Client: The target is the lipoyl domain-containing protein from Erythrobacteraceae, possibly one domain of it: MREVPFFVPDEMASYGPELVHEWHVATGSEFAEGIPLVTIETEVARIEVMSRFPGRLKEIHAGVGFSATPGTQLATLEVTDWVYDNQIGE
The starting binder is an antibody Fv, HC then LC: VH: QVQLVQSGAEVKKPGASVKVSCKASGYTFTKHLIGWFRQAPGQGLEWIGDIFPGTGNTNYNEIFKGKATMTADTSTNTAYMELSSLRSEDTAVYYCSRATVGKGPSYWGQGTLVTVSS VL: DIQMTQRPDSLSASVGDRVTMSCKSSQSRNPYFIVKPSTTWYQQKPGQPPKLLIYWNSERASGVPDRFSGSGSGTDFTFTISSLQPEDIATYYCQNYQGPLRTFGQGTKVEIK

In silico complex, binder last:
């Protein structure tokens, strides 16, 4: 298993208050590709962030109500070596 | 009470520029997004862009990049949107709107009619 | 790129009728995260700015009457007026957020027969 940091994506514009609204996966739970991990509330909308790869949610760093501005590490994920090498890599 | 008061109607010739103001009151100006929208006569709404006054960060609809410039003056609680190189198809009502977290644009200015005619 | 298709362009109905309109979005995926499409609905009367009615597909804004409702998921969204009233004559717009972009449907004009 390999650890992968899960950051607020750089492409998400900073719209002022960006707060974690809900975590859809519990700490220690596995998730499939395309399953929502977290919802962030912004001035634009509620934004549901989904993973592009399967894995496990190892640790939440930004809980509900915490800041989710670009560059914030939201969580640490765990993935298989195969996922790391073939779907995340580079 | 949240209030957005826009500058008055403008008549411009093609090639000119216009700067529309949006004065905000009733909330902390630096803490909420201001969006700009337009609506040509008989047409639907078009998003121009958003500005966050607290940081000055902006995002523009690609159609308006190079055409529109949004700024915010935190000393006067006023947002501005400037259009350059005006053409007749820029004739529209221009709106500012303050967003609400989770909901998007929620409070709207009264609109500013910009007419571009030769 | 991102498109919103709103149907119908206009409709005419009697007071008390159930009125339904729809929006369908094209979907664009960010290479780093997936933003779930959601819809906001606005009412606009002539000479007035838009008024927020529904956000997050189905949540009524404060003070919006119960006859207004929204539903849908994925890329297909519906807005309903359960019992049309004379004061509901307006154009209704759906709006969606996908990435940093915001897109409106072309509007549905509602008239009384």
């Amino acid at each position: 298993m390999r650890e992968v940091p899960f950051f607020v994506p750089d492409e998400m514009a900073s719209y002022g208050p960006e707060l974690v609204h809900e975590w859809h996966v519990a700490t220690g739970s596995e998730f499939a590709e395309g399953i929502p991990l977290v919802t962030i509330e912004t001035e634009v909308a509620r934004i549901e962030v989904m993973s592009r790869f399967p894995g496990r949610l190892k640790e939440i760093h930004a809980g509900v109500g915490f800041s989710a501005t670009p560059g914030t590490q939201l969580a640490t994920l765990e993935v298989t070596d195969w996922v790391y090498d073939n779907q995340i890599g580079e | 009470q949240v209030q957005l008061v826009q500058s008055g109607a403008e008549v411009k010739k093609p090639g000119a520029s216009v700067k529309v103001s949006c004065k905000a009151s009733g909330y902390t100006f630096t803490k909420h997004l201001i969006g700009w929208f337009r609506q040509a006569p008989g047409q639907g709404l078009e998003w121009i862009g958003d500005i966050f006054p607290g940081t000055g960060n902006t995002n523009y609809n690609e159609i308006f990049k190079g055409k529109a410039t949004m700024t915010a003056d935190t000393s006067t609680n006023t947002a501005y949107m400037e259009l350059s190189s005006l053409r007749s198809e820029d004739t529209a009502v221009y709106y500012c709107s303050r967003a609400t977290v989770g909901k998007g644009p929620s409070y709207w200015g009264q609109g500013t009619l910009v007419t571009v005619s030769s | 790129d991102i498109q919103m298709t709103q149907r119908p362009d206009s409709l005419s109905a009697s007071v008390g009728d159930r009125v339904t309109m729809s929006c369908k979005s094209s979907q664009s995926r960010n290479p780093y995260f997936i933003v779930k499409p959601s819809t906001t609905w606005y009412q606009q009367k002539p000479g007035q700015p838009p008024k927020l009615l529904i956000y997050w597909n189905s949540e009524r804004a404060s003070g919006v009457p119960d006859r207004f409702s929204g539903s849908g998921s994925g890329t297909d969204f519906t807005f309903t007026i359960s019992s049309l009233q004379p004061e509901d004559i307006a154009t209704y717009y759906c709006q969606n957020y996908q990435g940093p972009l915001r897109t409106f449907g072309q509007g549905t004009k509602v008239e009384i027969k």
Structures and outcomes alike are computed: a structure prediction model's scoring of the interface, not a laboratory assay, decides how each design fares.

Client: Before I put LC Tyr32Trp on the order sheet, tell me: is it predicted to hurt binding to the target? Position 32 is in CDR-L1, counting straight along each chain.

Consultant: No, it's essentially neutral by prediction, so the reference, meaning the best design so far, stays as it is. Tyr32 only grazes target Arg52, whereas Trp32 packs against it. Elsewhere, HC Asp50 loses its contact with target Tyr15. The larger aromatic ring probably gains surface on Arg52, but that loss may offset it.

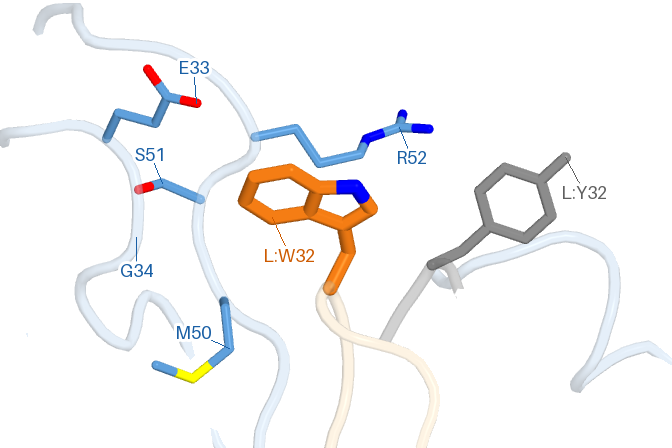
LC Tyr32Trp, with the old side chain in gray, the new one in orange and target residues, including Met50, Ser51 and Arg52, in blue. Each close-up shows one of several predicted models, with close polar atoms joined by dashes; the description keeps to bonds found in a majority of the models.

Client: Is predicted binding lost with HC Gly102Ser, in CDR-H3?

Consultant: No, it's preserved in the model, and the reference is unchanged. Gly102 pairs backbone to backbone with target Thr42; Ser102 hydrogen-bonds to target Glu41 instead. LC Ser28 and Asn30 gain backbone hydrogen bonds to Arg52, and LC Phe33 reaches Ser51, while HC Val101 leaves Glu41. One polar contact seems to stand in for another.

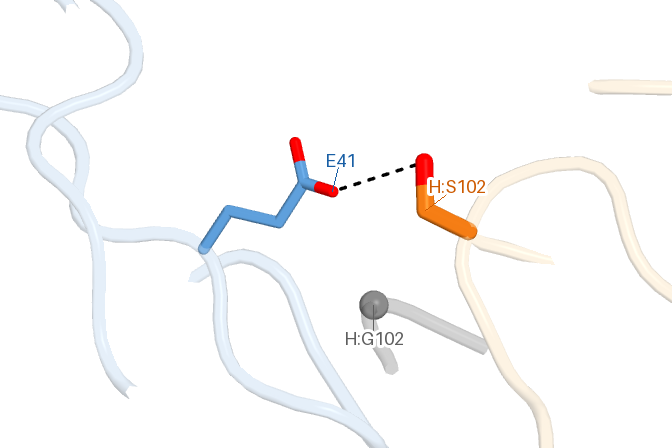
HC Gly102Ser beside target Glu41.

Client: Would swapping the reference for a design with HC Asp50Leu and HC Gly102Tyr improve our predicted hit against the target?

Consultant: No, a predicted setback; neither substitution is kept. In the reference, Asp50, in CDR-H2, packs against target Tyr15, and Gly102 makes its backbone pairing with Thr42. The model places neither Leu50 nor Tyr102 with confidence. Tyr is far bulkier than Gly and may not fit, but the two changes arrive together, so the blame can't be divided.

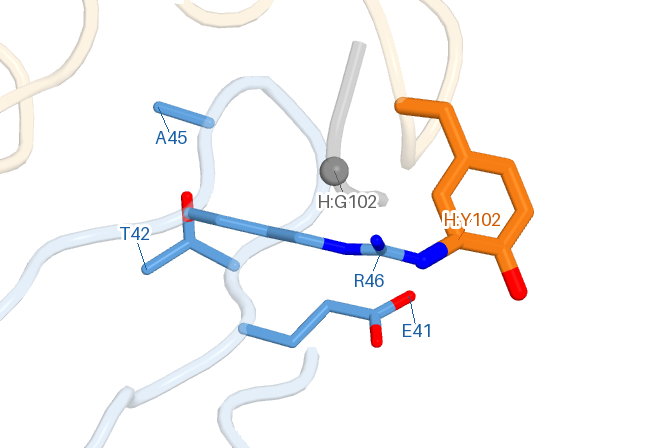
HC Gly102Tyr with target Glu41, Thr42, Ala45 and Arg46.

Client: How would HC Phe52Val together with LC Val35Lys change the binder's predicted engagement with the target?

Consultant: It weakens engagement, according to the model, and the reference stands. Phe52, in CDR-H2, packs on target Tyr15 and Gly16. Val35, in CDR-L1, makes only slight contact with Ile47 and Glu48. Neither replacement gets a reliable placement. Val offers less surface than Phe, which may matter here, though the design doesn't separate that from the added Lys charge.

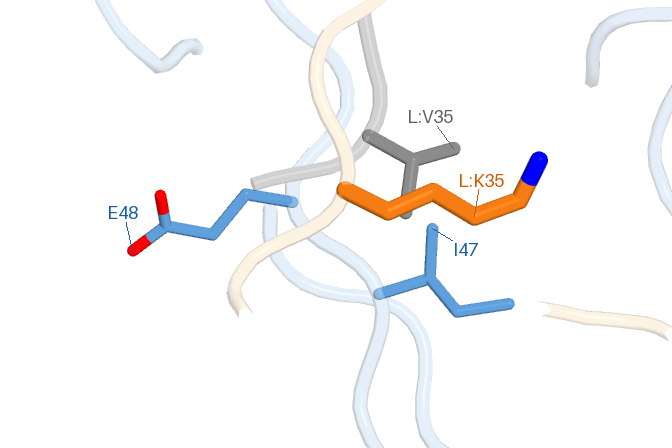
LC Val35Lys near target Ile47 and Glu48.

Client: Could you give me your best estimate of whether HC Asn57Trp plus LC Phe33Tyr strengthens, weakens or preserves predicted binding to the target?

Consultant: Preserves it, by this computed estimate, so nothing is carried forward. Asn57, in CDR-H2, just brushes target Ser14. Phe33, in CDR-L1, packs on Pro9, Met12 and Val49. Both new side chains are uncertainly placed, so the contacts say little. Tyr does keep an aromatic ring at LC position 33, which may help explain the level result.

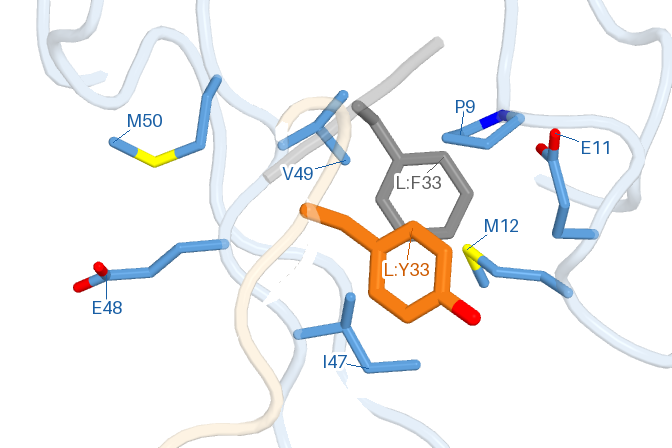
LC Phe33Tyr among target residues including Pro9, Met12 and Val49.

Client: Does HC Ala99Val compromise predicted recognition of the target?

Consultant: Yes, recognition is compromised in the prediction, and Ala99 stays in the reference. This small CDR-H3 residue packs against target Glu43. Val99 has no dependable position in the model. Val is only modestly larger, but the space beside Glu43 may be too tight for it.

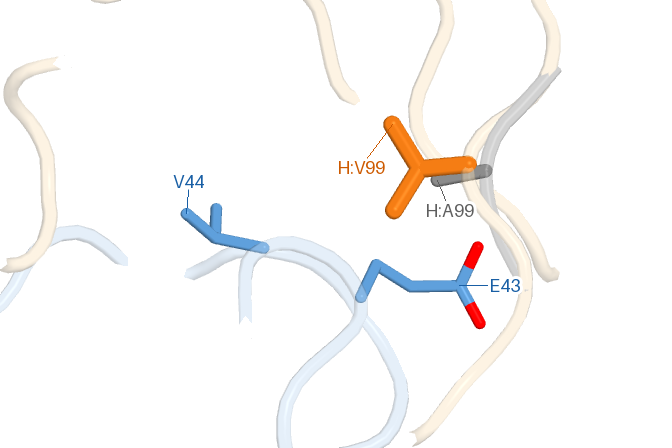
HC Ala99Val near target Glu43 and Val44.

Client: Before I put HC Leu33Ile with LC Val35Arg on the order sheet, tell me: is the pair predicted to hurt binding to the target?

Consultant: Yes, predicted binding suffers, and both original residues remain. Leu33, in CDR-H1, packs on target Tyr15 and Glu43, and its backbone hydrogen-bonds to Glu43. Val35 touches Ile47 and Glu48 only lightly. The model is unsure where either new side chain goes. Arg brings charge and length to a spot held by a small hydrophobic residue, a possible cause, but the Leu33 change could be responsible too.

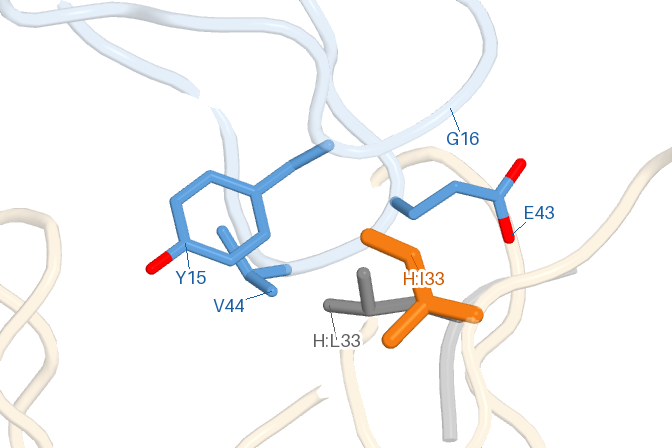
HC Leu33Ile with target Tyr15, Gly16, Glu43 and Val44.

Client: Is predicted binding lost with LC Lys36Tyr, in CDR-L1?

Consultant: No, it's gained, and by a large margin in the prediction; Tyr36 enters the reference. Lys36 packs on target Glu48 and Met50. Tyr36 still packs on Met50 and now pairs backbone to backbone with Glu48. Nearby, the Ser28 side chain hydrogen-bonds to Glu11, its backbone bonds to Arg52, and the Asn30 backbone bonds to Glu11. HC Asp50 loses Tyr15. An aromatic ring probably suits Met50 better than a charged chain does.

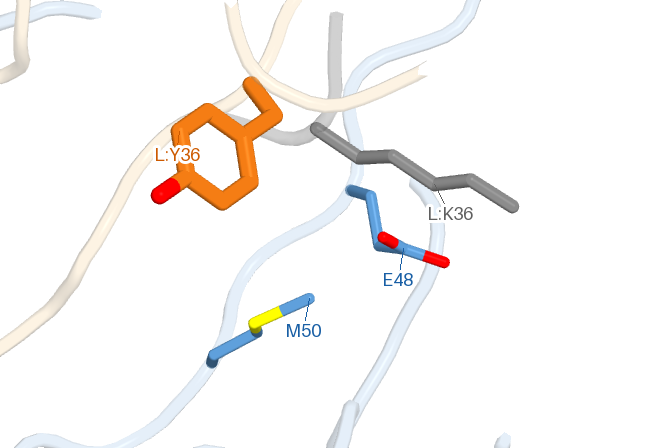
LC Lys36Tyr with target Glu48 and Met50.

Client: Would swapping the reference, now carrying LC Tyr36, for the HC Phe52Asn variant improve our predicted hit against the target?

Consultant: No, a severe setback by prediction, so Phe52 stays. In this reference Phe52 packs on target Pro17. Asn52 has no settled position. Replacing a large aromatic side chain with a small polar one likely gives up hydrophobic contact with the proline.

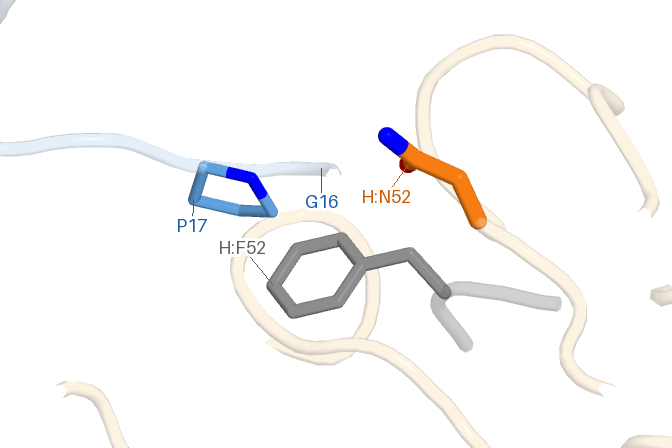
HC Phe52Asn near target Gly16 and Pro17.

Client: How would LC Ile34Ser together with LC Val35Tyr change the binder's predicted engagement with the target?

Consultant: It leaves engagement unchanged in the model, and neither substitution is adopted from this design. Ile34 pairs backbone to backbone with target Met50 and packs on Arg52. Ser34 keeps the pairing and hydrogen-bonds to Arg52. Val35 packs on Pro9 and Glu11; Tyr35 packs on Pro9 and Val49. Meanwhile HC His32 and Leu33 lose their hydrogen bonds to Glu43, and His32 its packing there. Those losses may cancel any local gain.

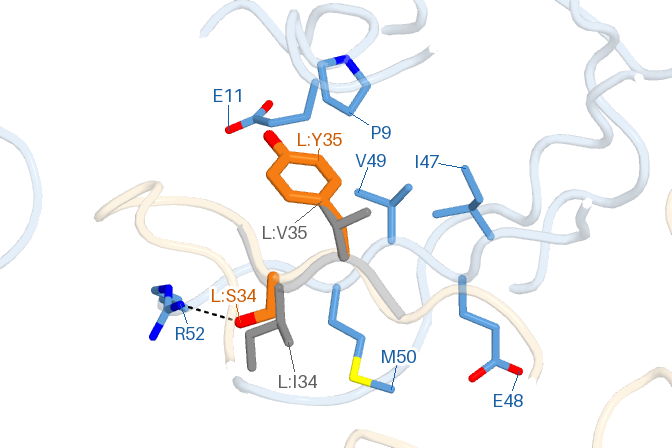
LC Ile34Ser and Val35Tyr with target residues including Pro9, Val49, Met50 and Arg52.

Client: Could you give me your best estimate of whether LC Ile34Ser plus LC Tyr97Phe strengthens, weakens or preserves predicted binding to the target?

Consultant: Strengthens, by this computed estimate, and both substitutions join the reference. Ser34 again keeps its backbone pairing with Met50 and adds a hydrogen bond to Arg52. In CDR-L3, Tyr97 packs only on target Val44, while Phe97 packs on Tyr15, Val44 and Ala45. HC His32 loses its packing on Glu43. The less polar Phe may suit this mostly hydrophobic patch, but the gain belongs to the pair, since neither change is tested alone.

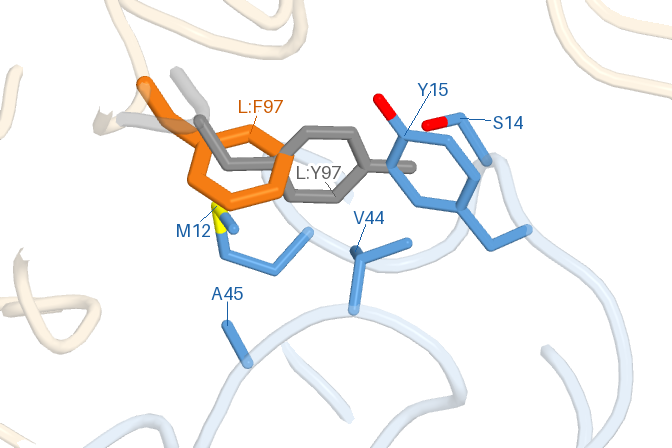
LC Tyr97Phe with target residues including Tyr15, Val44 and Ala45.

Client: Does LC Phe33Leu compromise predicted recognition of the target, measured against that updated reference?

Consultant: Yes, recognition is badly compromised in the prediction, and Phe33 stays. It now packs on target Phe6, Val49, Ser51, Phe53 and Leu77. Leu33 reaches only Phe6, Pro9 and Val49, though its backbone gains a hydrogen bond to Arg52. The Ser28 bond to Glu11 disappears. Leu is smaller and has no ring, so it probably fills this hydrophobic pocket less well.

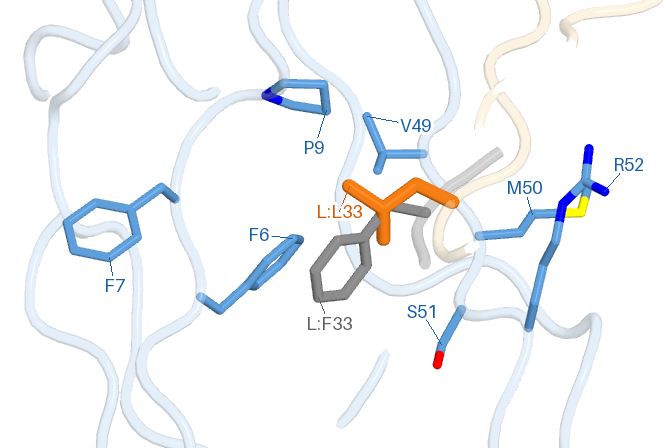
LC Phe33Leu with target residues including Phe6, Pro9, Val49 and Arg52.

Client: Before I put HC Asp50Leu with HC Gly102Tyr on the order sheet, this time in the updated reference, tell me: is the pair predicted to hurt binding to the target?

Consultant: Yes, predicted binding suffers heavily, and the reference is untouched. Asp50 packs on target Tyr15, while Gly102 now pairs through its backbone with both Thr42 and Arg46. Again, neither Leu50 nor Tyr102 is placed confidently. Tyr's bulk remains a plausible problem where Gly sits, but the pair still hides each residue's share.

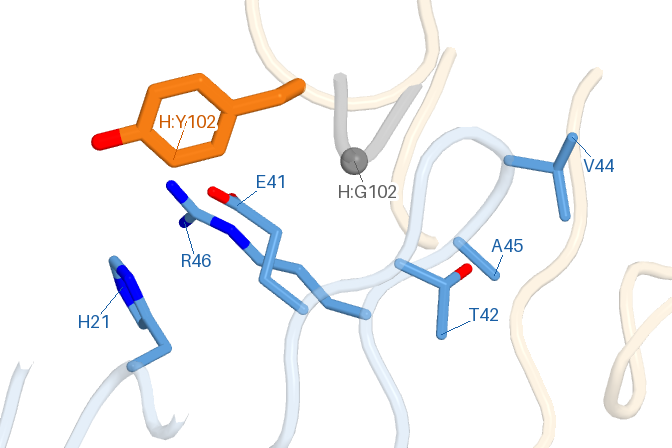
HC Gly102Tyr with target residues including Thr42, Val44 and Arg46.

Client: Is predicted binding lost with LC Gln98Trp, in CDR-L3?

Consultant: Yes, it declines sharply in the model, so Gln98 remains. Gln98 has no lasting contact with the target, and Trp98 manages only a faint touch on Val44 and Ala45. The contacts don't explain so large a drop. Trp's size may disturb its surroundings, but that is a guess.

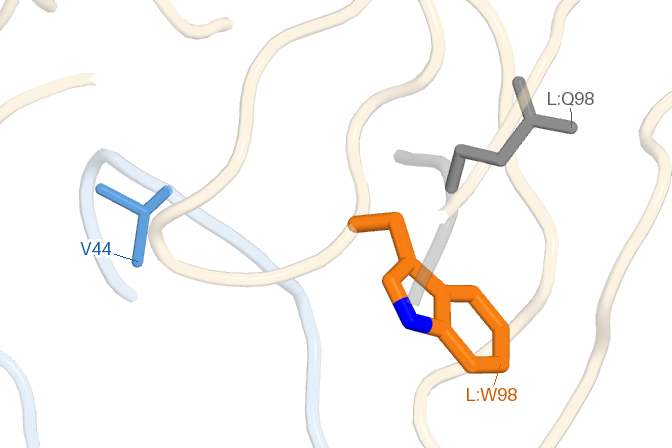
LC Gln98Trp near target Val44.

Client: Would swapping the reference for the LC Val35Pro variant improve our predicted hit against the target?

Consultant: No, a large setback by prediction, and Val35 is retained. Val35 packs on target Pro9, Glu11 and Met12. With Pro35 the whole binding pose shifts, leaving that residue in marginal contact with Ala45, Arg46 and Ile47. HC His32 and Val101 gain packing on Glu43, and HC Asn57 on Ser14, but LC Ser28 loses its bonds to Glu11 and Arg52, and Asn30 its bond to Arg52. The new HC contacts apparently don't compensate for the lost CDR-L1 ones.

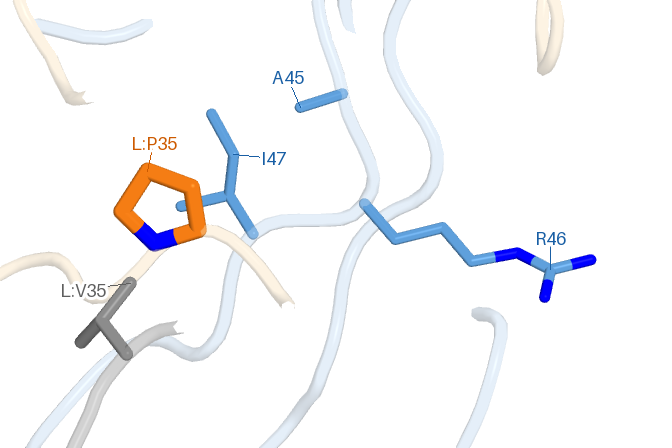
LC Val35Pro with target Ala45, Arg46 and Ile47.

Client: How would LC Phe33Trp plus LC Arg102Leu change the binder's predicted engagement with the target?

Consultant: It weakens engagement greatly, the model predicts, and neither substitution is kept. Phe33 leaves its pocket of Phe6, Val49, Ser51, Phe53 and Leu77; Trp33 packs on Pro9, Met12 and Ile47 instead. In CDR-L3, Leu102 still packs on Val44, as Arg102 does. The pose moves, costing HC Gly102 its pairing with Thr42 and LC Ser28 its bonds to Glu11 and Arg52. Trp may be too large for the Phe33 pocket, though the paired change leaves room for doubt.

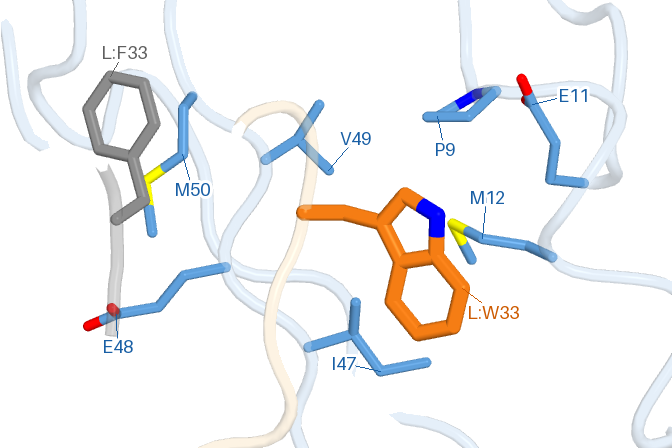
LC Phe33Trp with target residues including Pro9, Met12, Ile47 and Val49.

Client: That is the last design. Which one ends up best?

Consultant: The one carrying LC Lys36Tyr, Ile34Ser and Tyr97Phe, which is predicted to be far better than the start. HC is unchanged.
Final binder, HC then LC: VH: QVQLVQSGAEVKKPGASVKVSCKASGYTFTKHLIGWFRQAPGQGLEWIGDIFPGTGNTNYNEIFKGKATMTADTSTNTAYMELSSLRSEDTAVYYCSRATVGKGPSYWGQGTLVTVSS VL: DIQMTQRPDSLSASVGDRVTMSCKSSQSRNPYFSVYPSTTWYQQKPGQPPKLLIYWNSERASGVPDRFSGSGSGTDFTFTISSLQPEDIATYYCQNFQGPLRTFGQGTKVEIK

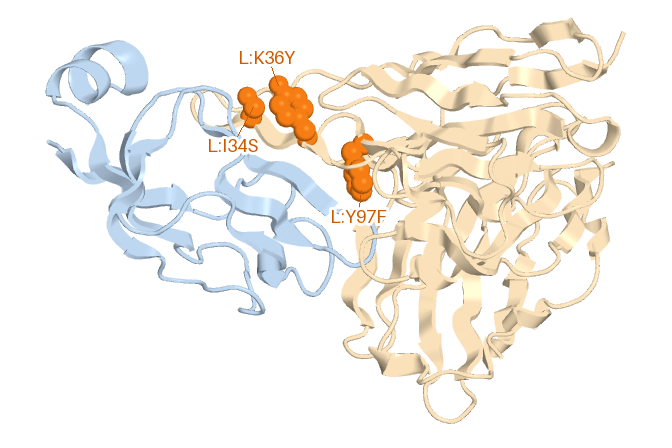
The whole final complex, with the target in pale blue, the binder in pale orange and the side chains that differ from the start as orange spheres.

Client: So what does this target want from a binder?

Consultant: The predictions favor a CDR-L1 that runs along target residues 46 to 52, using backbone pairing as well as side chains. LC position 36 wants an aromatic residue: Tyr over Lys is the clearest single gain. Position 33 wants Phe in the hydrophobic pocket. Leu alone fails badly and Trp fails in a pair, while Tyr holds level in a pair, though only in the starting context. At position 34, small, polar Ser is compatible with Arg52, and at 97 Phe suits Val44 and its neighbors; their shared gain can't be split.

At LC position 35, keep Val. Pro is clearly harmful alone, Lys and Arg appear only in losing pairs, and Tyr is tolerated in a pair. Avoid Trp at LC position 98.

On HC, keep a large aromatic at position 52, near Tyr15 and Pro17: Asn fails alone, and Val in a pair. Keep Ala99 small beside Glu43. Gly102 accepts Ser, but Tyr there, always alongside Asp50Leu, loses both times. Leu33 is best left alone, though its only test is also paired.